Nanobody mutations at the surface of a Micrococcales metalloprotease

Target, a metalloprotease from Micrococcales (possibly a single domain of it): MKLTIIRAGGIAGIVARTELDQQALPKSAAKDFAGEVSRARLSDQPPPPPDVPRPDTQLYELNLEWTGREVTARYTDDSLPEDVRLLVAWVDSRPERVESIEL

Starting nanobody (VHH): QVQLVESGGGLVQAGGSLRLSCAASGFSLSRYIVGWYRQAPGKQRELVAAILYNGNAAYADFVEGRFTISRGNAKNTVYLQMNSLSVEDTAVYYCATFLLNAVSGSLDYWGQGTQVTVSS

Co-folded model of the target and the binder:
Amino acid sequence: MKLTIIRAGGIAGIVARTELDQQALPKSAAKDFAGEVSRARLSDQPPPPPDVPRPDTQLYELNLEWTGREVTARYTDDSLPEDVRLLVAWVDSRPERVESIEL
Amino acid sequence: QVQLVESGGGLVQAGGSLRLSCAASGFSLSRYIVGWYRQAPGKQRELVAAILYNGNAAYADFVEGRFTISRGNAKNTVYLQMNSLSVEDTAVYYCATFLLNAVSGSLDYWGQGTQVTVSS
């Protein structure tokens, strides 16, 4: 299971990419990761309408890959569900994550 | 008191170099993304370069390999090395900090800016 988080927009103007592969995690953390992903319900999110980001709005794209499946969910700061926010925060706490930026 | 202070600006001939510094006091930069921005008179502020907490960096296309952003975490400072400067690089340069988290993406702190003037 691999989660990719793309964060873009806001007044920062940066595109940031965070990747976490479950296979890089210790067994206890891999269980916690699966729990966070399950609570986030990424497959239940209706796709947001395609629109132009507001100037200060941060955009989120979460891509979840596992066993022949892929789910992509998109949010704004204003539409970010609590359990998705908690998943993102959990991933951001992990040293095993791989991070990069683009302009 | 929390501050960001830019320094290292000045007057330089075209083709010259400057090193800008962004020093934080009252908080640690080690968990922040730091961006360098610039604003020329009558223009909108634009992003020049940014650096993650892990040292990964990105640059605006107009930089064209001339600038390098780096961290000195032991000195709580971020640097912008600017080489091969041209008149188009004349601006006030600002550093700013922000967090990539699930809460607001707004910039948390801004410096007051340092003037860079490139003469032909």

The site included a target strand running from Glu99 to Glu102, the adjoining Leu103, a nonpolar loop from Ile11 to Ile14, strand residues such as Arg7 and Ala16, and a helix bearing Val88. At the start, the binder's CDR2 lay along the Glu99 strand, while its CDR3 reached the nonpolar loop, Arg7, Ala16 and Val88. In the binder's framework, Tyr37 hydrogen-bonded to the backbone of target Ala12, and Leu47 rested against target Leu103.

All structures and outcomes here were predicted by computation, and none was measured. Residues are numbered sequentially along each chain, with no antibody scheme. Each trial mutated the working design, meaning the best variant up to that point.

Trial 1. N56Q and G105L together outperformed the starting design in silico, and both were carried forward. Binder Asn56 had hydrogen-bonded to the backbone of target Glu99, whereas the longer Gln56 bonded to the backbone of target Ile101 and lay against Ser100 and Ile101. Binder Leu105 reached target Gln58, where glycine had made no lasting contact, and binder Ile33 also met target Ile101. Added surface contact may have helped, but neither mutation could be credited alone.

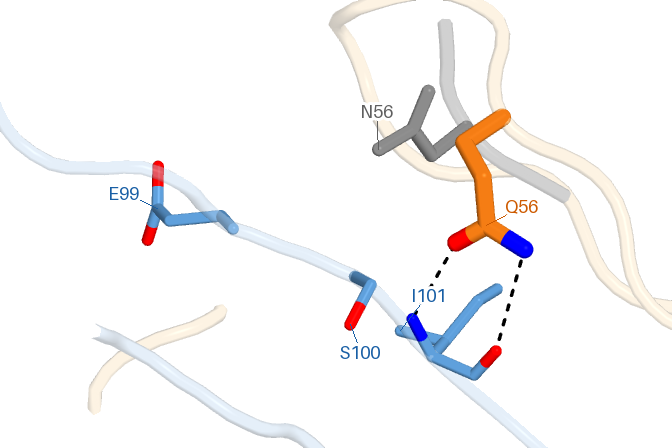
N56Q, with the old side chain in gray, the new one in orange, and target Glu99, Ser100 and Ile101 in blue. Here and below, any dashes link polar atoms that lie close in one sampled model; only those that persist from model to model count as bonds in the text.

Trial 2. V103Y, in CDR3, performed about as well as the working design and was not kept. Binder Val103 had no stable partner on the target. Tyrosine leaned on Arg85 in the target helix and formed a backbone hydrogen bond with target Tyr60, yet these contacts brought no clear predicted benefit.

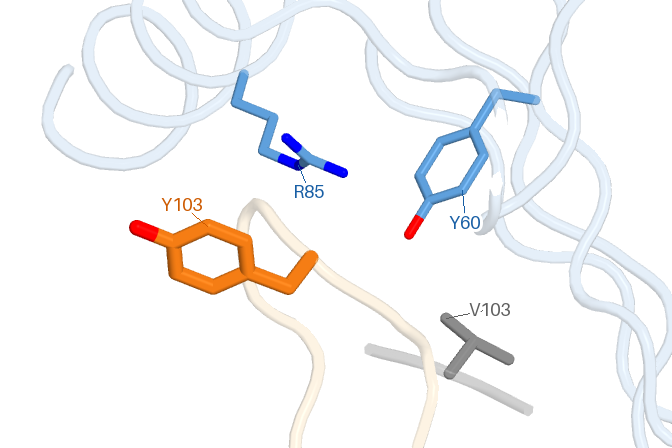
V103Y near target Tyr60 and Arg85, with the old binder superimposed on the new pose.

Trial 3. With I51W in CDR2, the variant underperformed in silico and was dropped. Both isoleucine and tryptophan only grazed target Ile101. Nearby, binder Tyr53 lost its packing against target Glu99, binder Gln56 switched its hydrogen bond from the backbone of target Ile101 to that of Glu99, and binder Leu47 gained contact with target Ile14. The bulky ring may have disturbed how CDR2 sat along the strand.

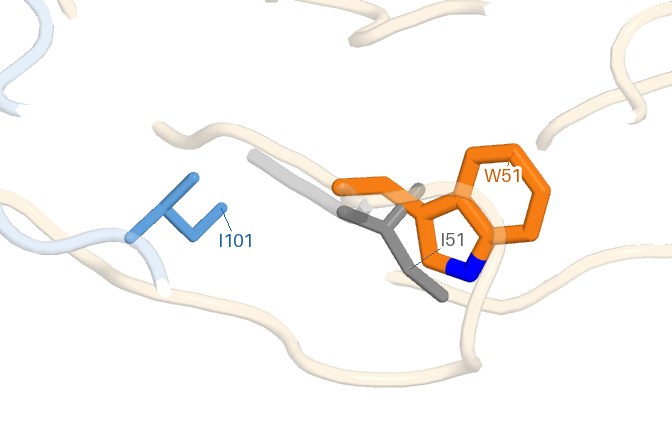
I51W beside target Ile101.

Trial 4. L52Q came out about level with the working design, which stayed as it was. In CDR2, Leu52 had covered target Glu99, Ser100 and Ile101. Glutamine retained only the Ile101 contact, while binder Leu105 picked up target Ile14. The position appeared to tolerate a polar side chain of similar size.

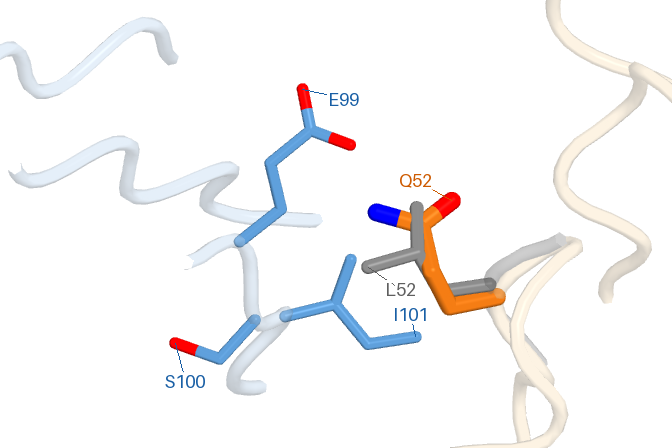
L52Q along target Glu99, Ser100 and Ile101.

Trial 5. S104Q, in CDR3, made little difference in silico and was set aside. Serine had merely brushed target Gln58. Glutamine settled against that residue and made a backbone hydrogen bond with target Tyr60. The cost of immobilizing and desolvating a long polar side chain may have offset the closer fit.

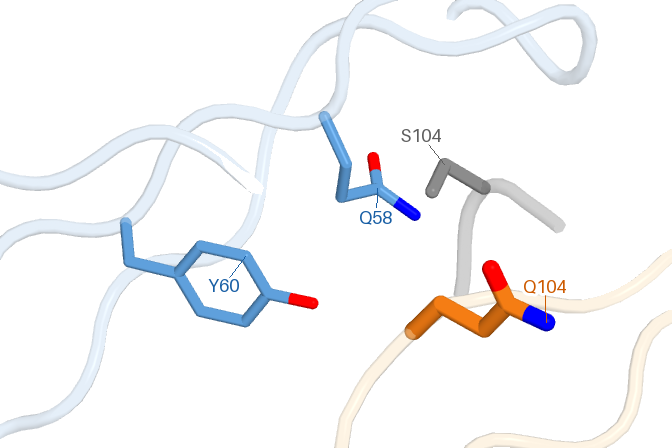
S104Q with target Gln58 and Tyr60, the old binder overlaid on the new pose.

Trial 6. S104G outperformed the working design in silico and joined N56Q and G105L. Like serine, glycine hardly engaged the target, making only glancing contact with Arg7, Gln58 and Tyr60. The gains lay with its neighbors: binder Ala102 met target Val88, and binder Leu105 met target Ile14. Glycine permits backbone angles that other residues disfavor, so it may have let CDR3 seat itself more comfortably.

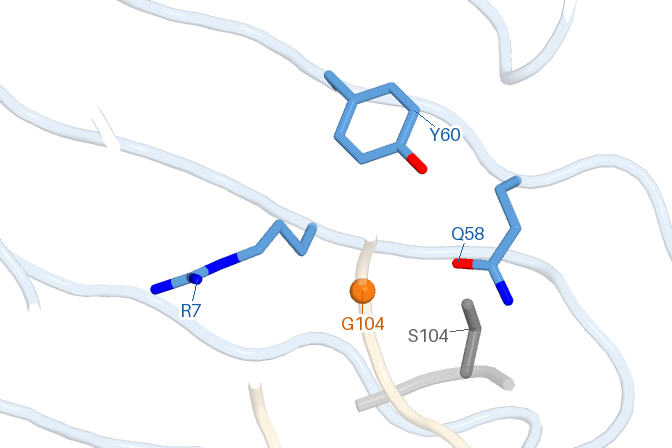
S104G near target Arg7, Gln58 and Tyr60, with the old binder aligned to the new pose.

Trial 7. The CDR3 pair L100K and N101D underperformed in silico and was discarded. Binder Leu100 had rested on target Arg7 and Ala16. Lysine formed salt bridges with target Asp92 and Glu99 and a hydrogen bond with Thr18, but it also brought its positive charge close to target Arg7 and Arg97. Binder Asp101 preserved asparagine's backbone hydrogen bond with target Arg7, while binder Val103 lost a contact it had acquired with target Arg85. Repulsion and desolvation may have outweighed the new bonds, though neither mutation was tested separately.

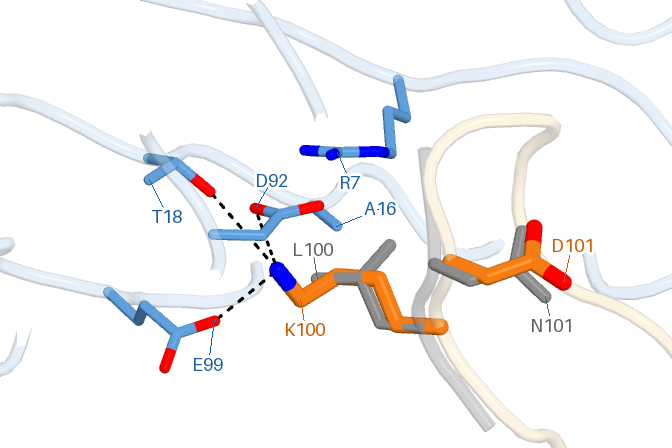
L100K and N101D among target Arg7, Ala16, Thr18, Asp92 and Glu99.

Trial 8. Combined, A50I and V103Q underperformed by a wide margin in silico, so neither was kept. In CDR2, Ala50 had touched target Ile14, and isoleucine reached target Ile101 as well. Binder Gln103 kept the backbone hydrogen bond that valine now made with target Tyr60 but lost the contact with Arg85. Binder Ala102 and Gly104 gained backbone bonds to target Tyr60, whereas binder Leu47, Ala58 and Phe98 parted from target Gly13, Glu102 and Ile14, respectively. Either mutation could have been responsible.

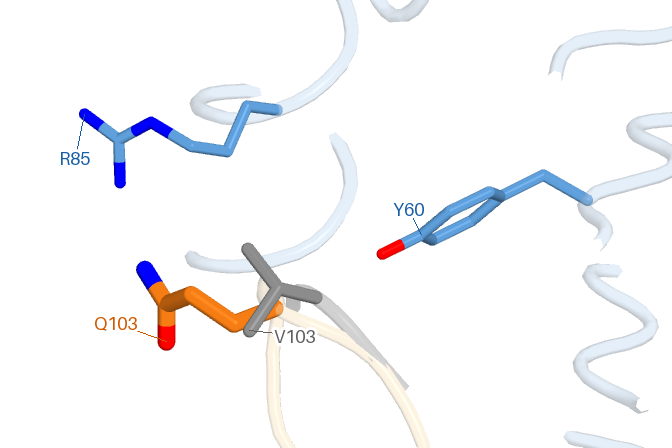
V103Q beside target Tyr60 and Arg85.

Trial 9. A50V alone greatly underperformed the working design in silico and was rejected. Valine extended alanine's contact with target Ile14 to Ile101 and Leu103. However, binder Leu47 left target Gly13, and binder Gln56 lost its hydrogen bond to the backbone of target Ile101. Alanine probably already filled the space, so that even a modest, chemically compatible branch acted as a wedge.

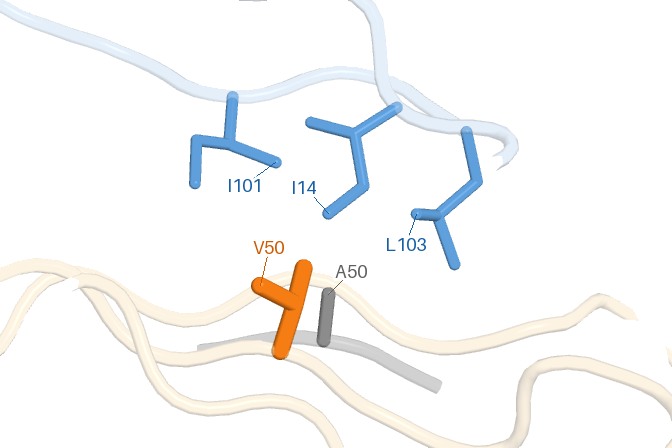
A50V among target Ile14, Ile101 and Leu103.

Trial 10. I33T with L52N roughly tied the working design and was not adopted. In CDR1, Ile33 had lain against target Ile101, whereas threonine only skimmed target Ile14. Binder Asn52 held on to target Ile101 but gave up leucine's contacts with Glu99 and Ser100. Other contacts also lapsed, including that of binder Leu107 with target Ile11. The contacts did not explain why these losses cost so little.

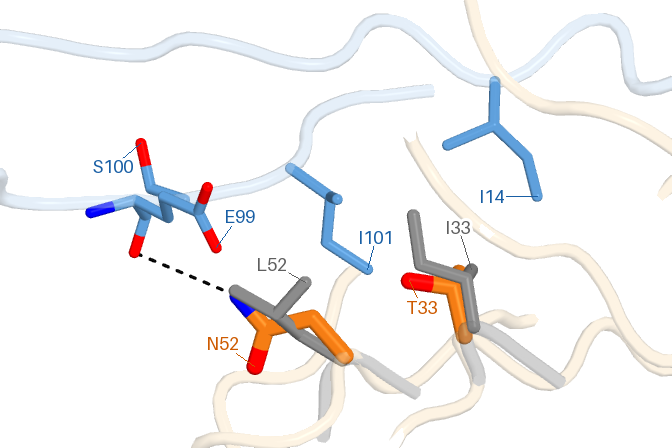
L52N and I33T with target Ile14, Glu99, Ser100 and Ile101.

Trial 11. A58Y, in CDR2, underperformed heavily in silico, and alanine was retained. Binder Ala58 had fitted against target Ile101, Glu102 and Leu103, and tyrosine exchanged Glu102 for Ser100. Binder Leu47, Ala50 and Gln56 lost contact with target Gly13, Ile14 and Ser100, respectively. The ring seemed too large for this close approach to the end of the target chain.

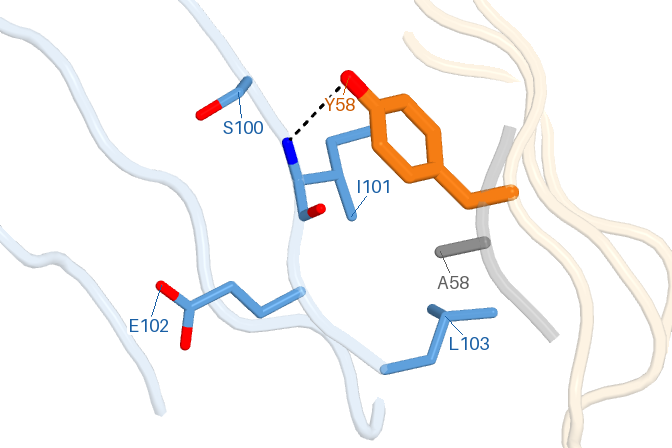
A58Y against target Ser100, Ile101, Glu102 and Leu103.

Trial 12. V103Y, now made alongside Gly104, outperformed the working design in silico and was carried forward. Tyrosine preserved valine's backbone hydrogen bond with target Tyr60 and its packing against Arg85, and added a hydrogen bond to that arginine. Binder Ala102 and Gly104 also gained backbone bonds to target Tyr60. Tyrosine can offer arginine both a flat ring and a hydroxyl group, which may have helped. Since the same mutation had been neutral alongside Ser104 in trial 2, its benefit appeared to depend on the neighboring glycine.

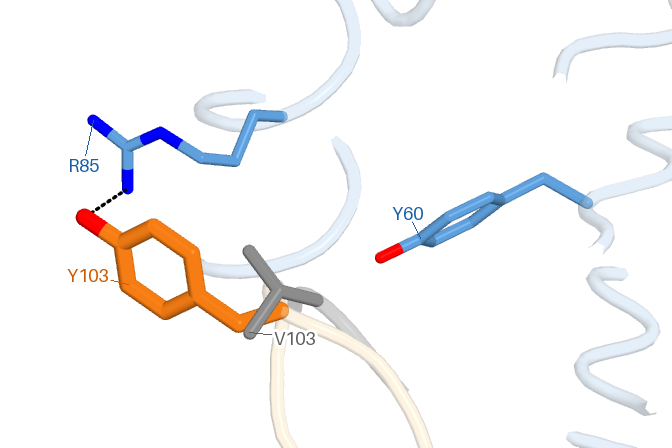
V103Y with target Tyr60 and Arg85.

Trial 13. Y59F left performance essentially unchanged, and the working design kept its tyrosine. Either ring at this CDR2 position made only marginal contact with target Leu103, suggesting that the hydroxyl contributed little to the interface.

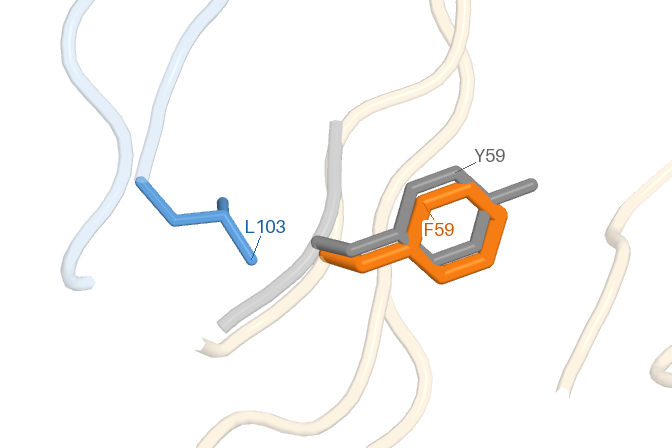
Y59F near target Leu103.

Trial 14. The A58M variant underperformed in silico and went no further. Methionine touched target Ile101, Glu102 and Leu103, just as alanine had, but binder Leu47 again separated from target Gly13. A flexible chain may have been easier to accommodate than tyrosine's rigid ring while still crowding the site.

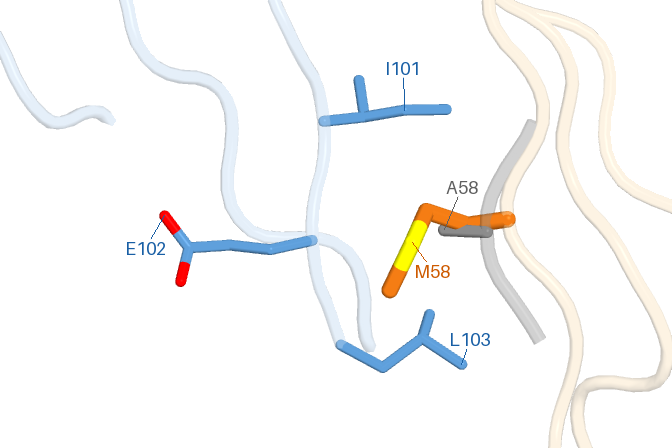
A58M against target Ile101, Glu102 and Leu103.

Trial 15. Y103P sharply underperformed the working design in silico, so tyrosine stayed. The backbone hydrogen bond with target Tyr60 survived, but the packing and hydrogen bond with target Arg85 disappeared, and binder Ala102 drew away from target Val88. Proline probably cost CDR3 its hold on the helix, both by removing the aromatic side chain and by restricting the backbone.

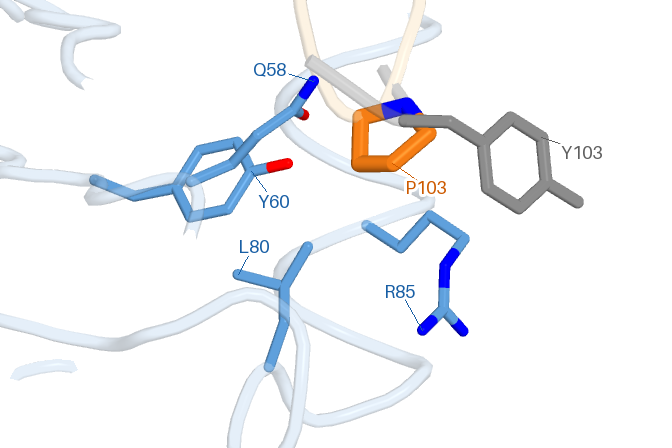
Y103P with target Gln58, Tyr60, Leu80 and Arg85.

Trial 16. A50W underperformed by a large margin in silico and was not retained. Alanine had sat against target Ile14, but the tryptophan variant could not be placed reliably on the target, so its contacts could not be interpreted. The outcome was consistent with the crowding inferred for valine.

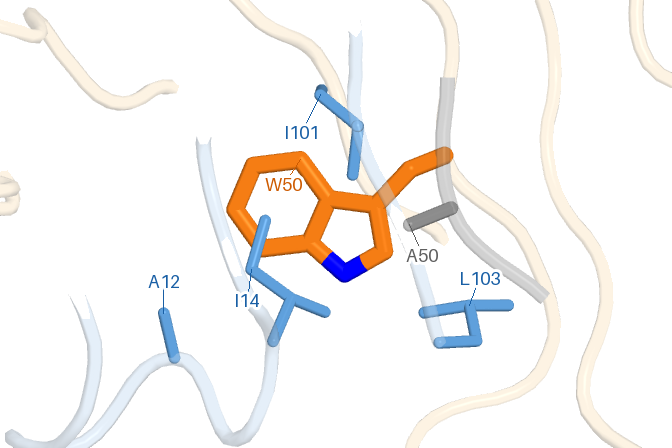
A50W with target Ala12, Ile14, Ile101 and Leu103.

The best design overall came from trial 12 and carried N56Q, V103Y, S104G and G105L. It far outperformed the starting design in silico, and its interface was predicted with confidence.

Final nanobody: QVQLVESGGGLVQAGGSLRLSCAASGFSLSRYIVGWYRQAPGKQRELVAAILYNGQAAYADFVEGRFTISRGNAKNTVYLQMNSLSVEDTAVYYCATFLLNAYGLSLDYWGQGTQVTVSS

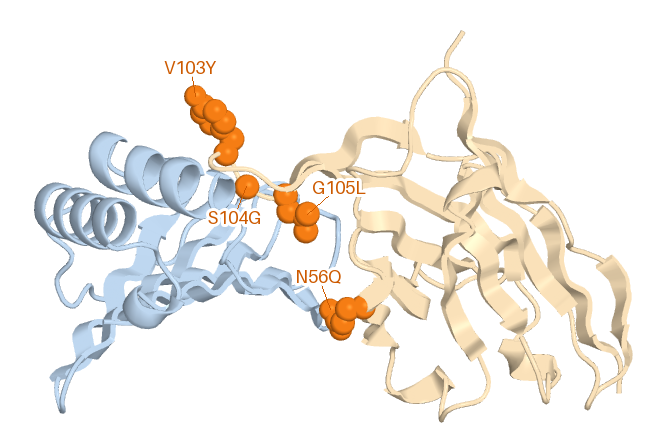
The whole final complex, with the target in pale blue, the binder in pale orange, and side chains that differ from the start as orange spheres.

Against this target, the predictions favored a close-fitting CDR2 with small side chains at binder positions 50 and 58. Alanine suited both, facing target Ile14 and the stretch from Ile101 to Leu103, respectively, and every variant with something larger there underperformed. Binder Tyr53, Asn54 and Gln56 supplied hydrogen bonds along the target's Glu99 strand, while position 52 tolerated leucine or an amide. Binder Tyr37, Leu47, Phe98, Leu105 and Leu107 covered the target's nonpolar loop with aromatic and aliphatic side chains. The advantage of Gln56 and Leu105 was shown only as a pair.

In CDR3, the predictions favored tyrosine at 103 against target Arg85, together with glycine at 104 and a backbone bonded to target Tyr60. Near target Arg7, they preferred the binder's uncharged Leu100 and Asn101 to the lysine and aspartate pair. They disfavored proline at binder position 103, tryptophan at 51 and, most consistently, added bulk at 50 or 58.